Side-chain changes in a minibinder for a NUDIX hydrolase

A surface that mixes charged and nonpolar groups poses a chemical problem: covering it displaces water from both, which is favorable for the nonpolar groups and costly for the charged ones. The target here, a NUDIX hydrolase from Bacillota, presents such a surface, with aromatic and aliphatic side chains among lysines, arginines and glutamates.

Target sequence: MRVANSLLLKDDKILLLFKQSRQKWFLPGGKAEFSENVLQTGCREFFEETGLKLQNVELGAVTTVVVEEESNQKEWMLYTIKGTDATGVLNKVNREGTLEWHDIDKIDELPMFEGDRFIIKHLISHNGPMVSTQFYTPSYDLIKIISSYDVTVEAAI

Starting sequence of the 67-residue minibinder: NEDEGLTDDEKMYKRIVRRAKAFIANGGNPSDLATVVDPVEVWYLIMFGGGSAEQIKILEVINKMMQ

Here is the predicted structure of the unmutated complex.
């Protein structure tokens, strides 16, 4: 399974979606459709959920998401797209929740999955791609993150 | 036209629940539920889907049956 979400960073703010069902803030996103590349998926889902067309788009993060179970491990790929501008008119309310701009210095105060917070905090200050694996319990608790720098630096020598 | 205006996630949820209910209703063993329901889709909807709190609870029950 390939999933893409999108971070729009503009004027030191990011656009997040509050999902009532989870009481958490999310980056807009969803599952890739047949034949889409992950930039297409990220931009399409962002437009569908926000009404905004992303501009200056680059691949920001490639994350392998792993659920650790004793006998049955599951994984999928999460691709986070970074955009720095957008056109169109923001639809603040949709069927999934409410969209709001948040100051980048307030990200640690927002309820969100810790794996998403890790990606957001990196991409606020850096461009991509950040490559990592995130490990979760069956109860959706983050266990650990392994970044490319922990492995690639040692292997490259 | 009950699927008109449904998101891909909403369609995926309806398909999962329909298949799980039919499998159990036909005498399928819950431990074999992964033969008719994709566990990765269930996990995706739990973590990323826009579903209601009730829908998420139903998905968590399905996920537990498959563990």

The binder meets the target mainly through its second helix and the following loop, with further contacts around its first helix. All structures and binding outcomes described here come from computation rather than experiment. Each variant is made from the running best and compared with it, and mutations are always in the binder.

Variant 1. There is reason to expect that I46→Y with I56→A makes binding neither appreciably stronger nor weaker. In helix 2, Y46 keeps the backbone hydrogen bond to target R22 and the contact with target Y140, and adds packing against target R22 and F113. In helix 3, the shorter A56 still touches target R22 but loses target S21. A gain and a loss may cancel, or both may be unimportant. Neither mutation is kept.

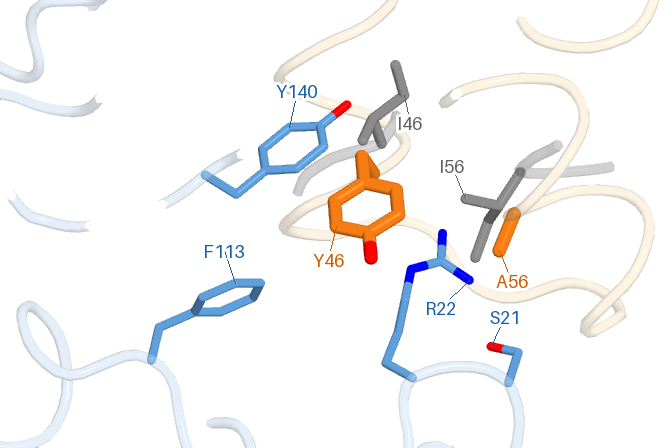
I46→Y and I56→A near target S21, R22, F113 and Y140, with old side chains gray, new ones orange and target residues blue. In every panel, a dashed line is a polar contact in that particular model; the text goes by what most predictions agree on, which may be fewer bonds.

Variant 2. With the running best as the baseline, E10→Q leaves predicted affinity about level. In helix 1, the salt bridge from E10 to target R95 becomes a hydrogen bond from Q10. A neutral polar partner apparently serves this arginine about as well as a charged one. The starting design remains the running best.

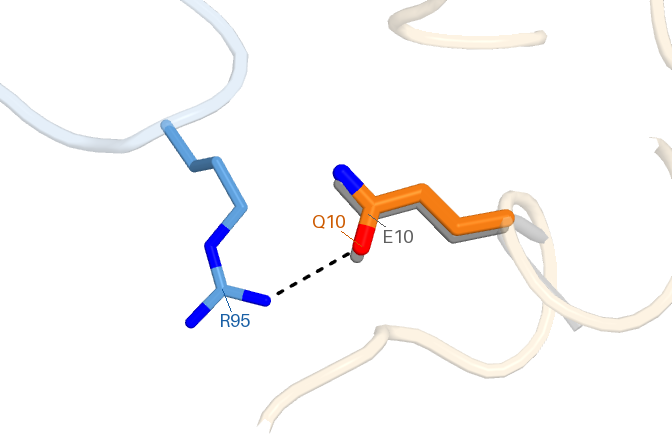
E10→Q beside target R95.

Variant 3. Predicted engagement of the target intensifies greatly with W43→D. The helix 2 tryptophan lies against target V67, K74, W76, P138 and Y140. Aspartate keeps all of these neighbors except the proline, while adding a salt bridge to target K74 and a hydrogen bond to target Y140. Binder N63 also gains a hydrogen bond to that lysine. The likely lesson is that a site lined with rings can still favor a small acid, if an amine and a hydroxyl are there to receive it. D43 is carried forward.

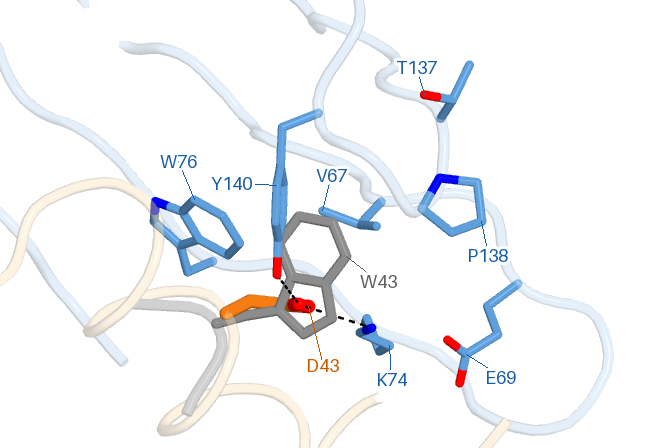
W43→D among target V67, E69, K74, W76, T137, P138 and Y140.

Variant 4. When E41→D and L45→P are modeled together, the complex is greatly destabilized. Beforehand, E41 touches target M1 and the backbone of L45 hydrogen-bonds to target R22. The variant cannot be placed reliably, so its contacts are unknown. Proline lacks an amide hydrogen and may disrupt helix 2, although its effect cannot be separated from that of the shortened acid in the same helix. Both are discarded.

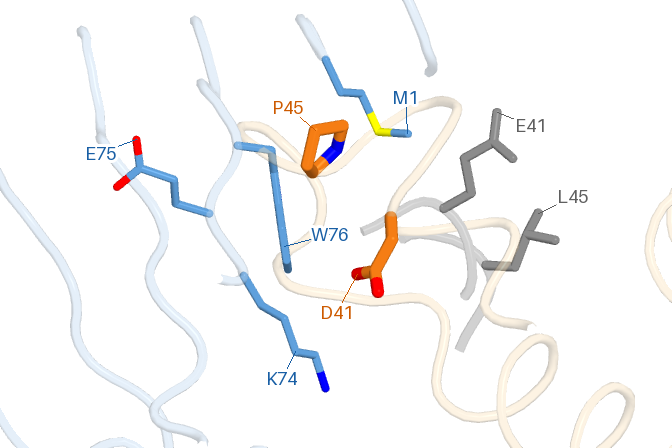
E41→D and L45→P, superimposed on the earlier design's pose, with target M1, K74, E75 and W76.

Variant 5. Carrying Y44→F, the modeled complex appears less stable than the running best. Both rings reach from helix 2 to target M1 and V3, but phenylalanine loses the packing against target K31 and the hydrogen bond to its backbone. The missing hydroxyl is a plausible cause, though other contacts shift too: binder E41 pairs with target K31, while binder D8 and D9 approach target acids. Y44 stays.

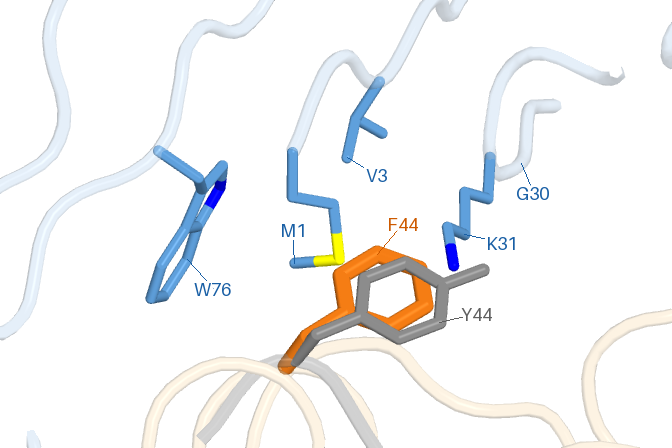
Y44→F with target M1, V3, G30, K31 and W76.

Variant 6. The predicted effect of G51→Y is reduced target engagement. This loop position keeps its backbone hydrogen bond to target S21, and the ring adds no contact, while binder N63 loses its bond to target K74. The loop may need a backbone shape that glycine adopts more easily than larger residues do. G51 is retained.

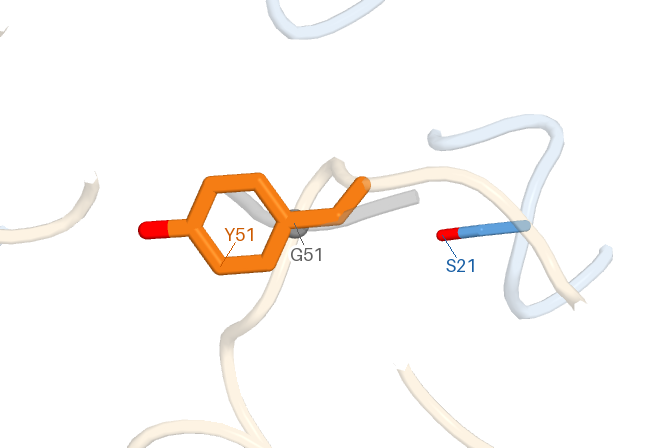
G51→Y near target S21.

Variant 7. F48→M can be expected to make binding stronger. At the end of helix 2, the backbone still hydrogen-bonds to target K19, but the side chain now rests on target F26 instead of target W76. Flexible methionine may fit this space better than a rigid ring. The gain comes despite the loss of the hydrogen bond from binder Y44 to target K31, so that bond is evidently not indispensable. M48 joins D43 in the running best.

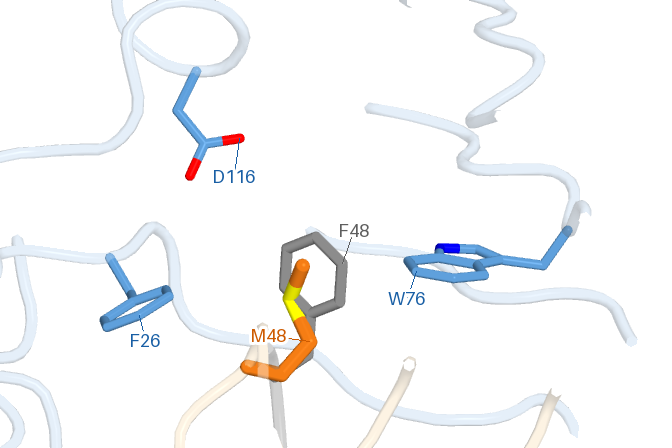
F48→M with target F26, W76 and D116.

Variant 8. Relative to the running best, M47→E sharply lowers predicted affinity. From helix 2, M47 nestles among target W76, F113, Y136 and Y140, and its backbone hydrogen-bonds to target R22. The glutamate variant yields no trustworthy bound arrangement. A carboxylate in this aromatic pocket would probably give up its water without adequate compensation, and the mutation is dropped.

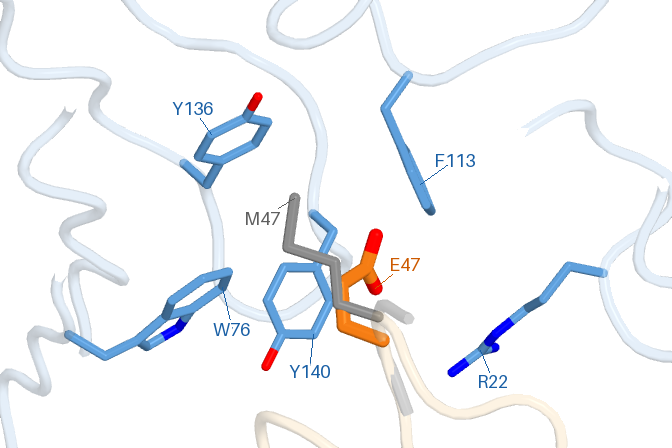
M47→E with target R22, W76, F113, Y136 and Y140.

Variant 9. Computed engagement wanes with L6→E and G49→L. Position 6, in the binder's opening loop, only grazes target R95 with either side chain. Position 49, just past helix 2, moves its backbone hydrogen bond from target S21 to target R22. Leucine may distort this turn, or the added acid may be unwelcome in an already acidic segment; the pair does not distinguish these causes. Neither is kept.

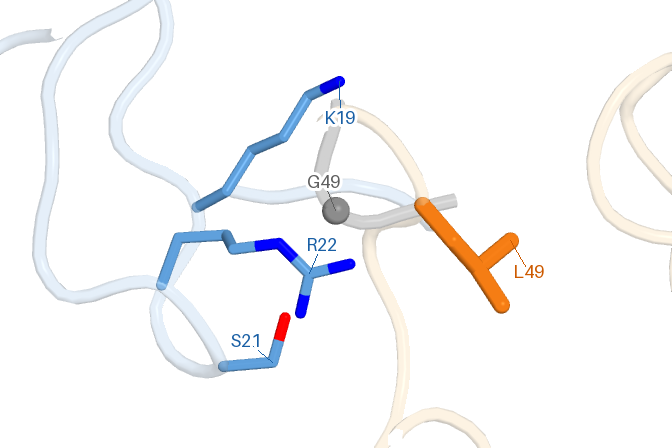
G49→L near target K19, S21 and R22.

Variant 10. When D43→V is modeled, the complex is destabilized. Valine still touches target V67, K74 and W76, but forfeits the salt bridge to the lysine and all contact with target Y140. Because valine is also small, this suggests that the advantage of aspartate over tryptophan involves its polar chemistry as well as any relief of crowding. D43 stays.

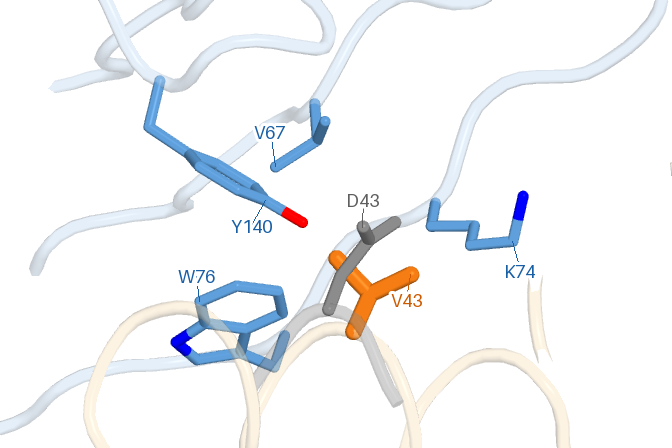
D43→V with target V67, K74, W76 and Y140.

Variant 11. With G51→H, the predicted complex appears far less stable than the running best. The backbone hydrogen bond to target S21 persists, but binder M47 loses its bond to target R22, and binder M48 shifts from target F26 to target W76. As with tyrosine, a side chain here may disturb the loop, although the contacts do not explain the size of the loss. Glycine is retained.

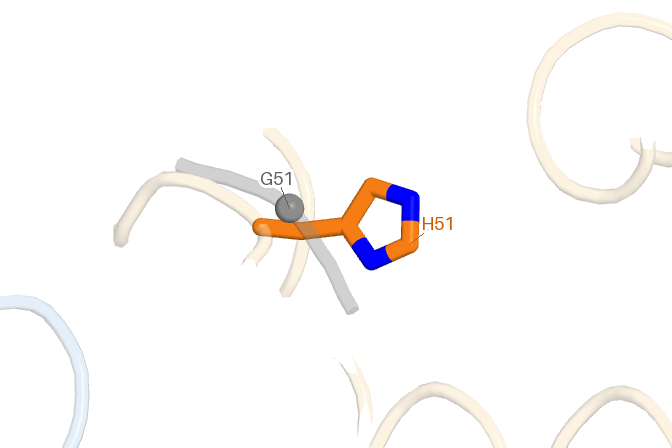
G51→H, with no target residue near enough to be drawn.

Variant 12. The combined effect of D43→E and Q67→G is improved predicted engagement. E43 has the same partners as D43, including the salt bridge to target K74, the hydrogen bond to target Y140 and the nearby like charge of target E69. At the binder's C terminus, G67 gives up a hydrogen bond to target E69 and merely brushes that loop. The longer acid may reach its partners more comfortably, but this pair alone cannot assign the credit. Both mutations are carried forward.

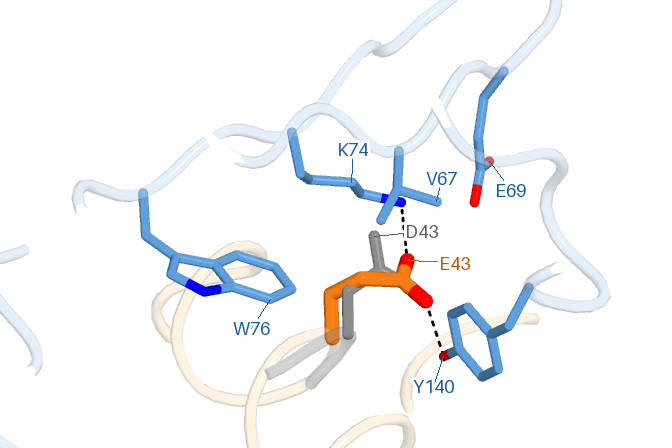
D43→E among target V67, E69, K74, W76 and Y140.

Variant 13. G50→K is expected to leave binding about as strong as before. G50, in the loop after helix 2, has no consistent contact with the target. Lysine forms salt bridges with target E45, E49 and E96 and hydrogen-bonds to the backbone of target G29. However, it also approaches the positive target K19, and binder D8 loses a salt bridge to target R44. These costs, along with desolvation, may offset the new pairings. The mutation is not adopted.

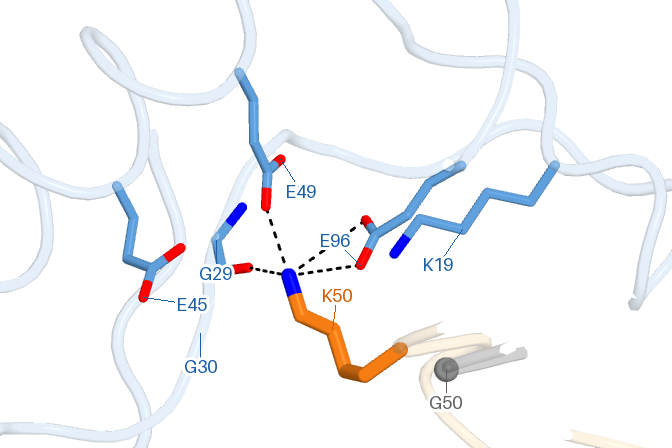
G50→K with target K19, G29, G30, E45, E49 and E96.

Variant 14. Against the running best, E43→D with G50→K keeps predicted affinity near baseline. The shorter acid maintains its bonds to target K74 and Y140 but loses its packing against target W76. K50 pairs with target E49 and E96, again close to target K19. Either both mutations are neutral or their effects cancel, and the running best is unchanged.

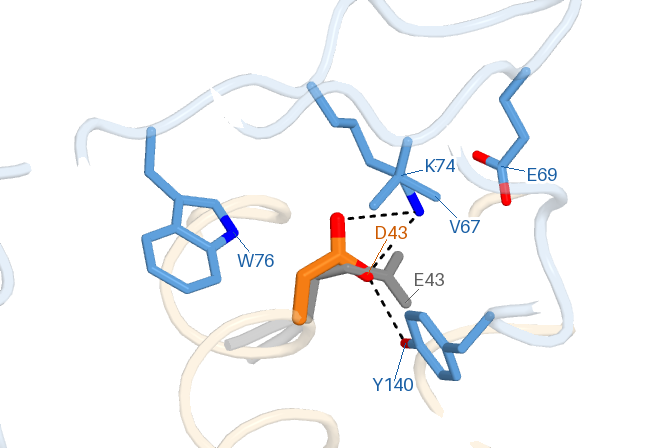
E43→D with target V67, E69, K74, W76 and Y140.

Variant 15. Modeled engagement weakens with E43→D alone. The salt bridge to target K74 and the hydrogen bond to target Y140 survive, but packing against target V67 and W76 is lost. This isolates a benefit of glutamate in the present background, plausibly from its extra methylene group. It also suggests that K50 compensates for the shorter acid in variant 14. E43 stays.

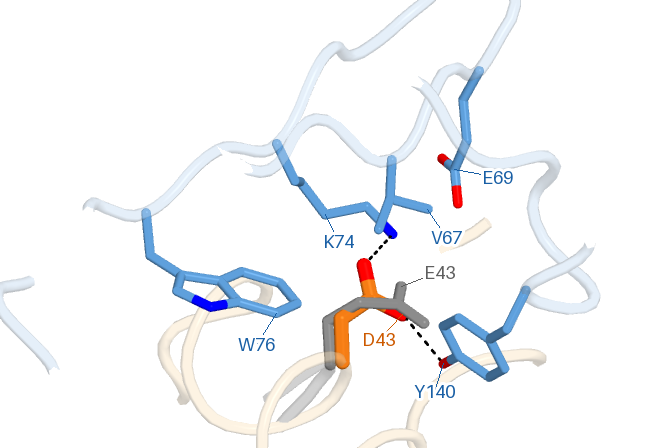
E43→D among target V67, E69, K74, W76 and Y140.

Variant 16. When G50→K and G67→Q are modeled together, the stability of the complex is essentially unaffected. K50 makes the same contacts as in variant 13, and Q67 lies against target E69 and restores the hydrogen bond to it. Since G50→K alone is also about neutral, position 67 seems to matter little, at least alongside K50. Neither mutation is kept.

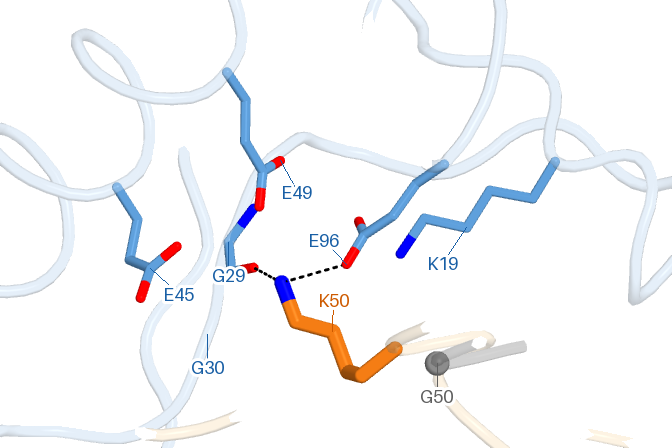
G50→K near target K19, G29, G30, E45, E49 and E96.

The best design overall is variant 12, which differs from the start by W43→E, F48→M and Q67→G. It is predicted to bind far better than the starting design, and its interface is modeled with confidence.

Final sequence: NEDEGLTDDEKMYKRIVRRAKAFIANGGNPSDLATVVDPVEVEYLIMMGGGSAEQIKILEVINKMMG

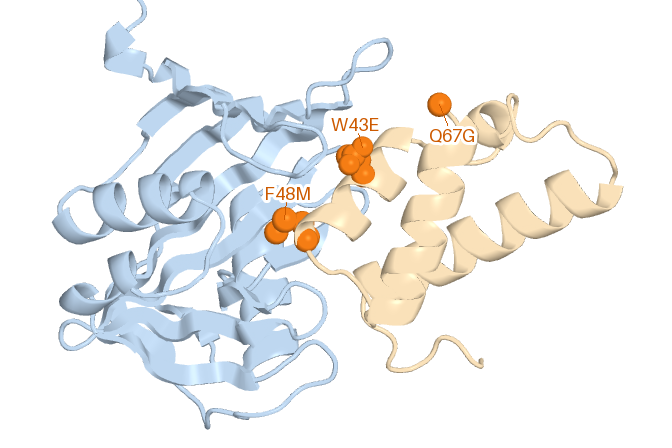
The whole final complex, with the target pale blue, the binder pale orange and the side chains that differ from the start as orange spheres.

The predictions favor an interface carried by binder helix 2, with each side chain matched to its immediate surroundings. Position 43 does best with an acid that reaches target K74 and Y140, preferably glutamate, which also lies against target V67 and W76. Position 47 suits nonpolar methionine in the pocket formed by target W76, F113, Y136 and Y140. Position 48 favors methionine over phenylalanine, beside target F26, and position 44 favors tyrosine over phenylalanine, beside target M1 and V3. In the following loop, glycine is preferred at 51 and, less certainly, at 49, both of which hydrogen-bond to target S21 through the backbone.

The predictions disfavor tryptophan or valine at binder position 43, an acid at 47, a ring at 51 and, probably, proline within helix 2. They show little reward for a salt bridge over a hydrogen bond at 10 or, with E43 in place, for extra polar contacts at 50 and 67.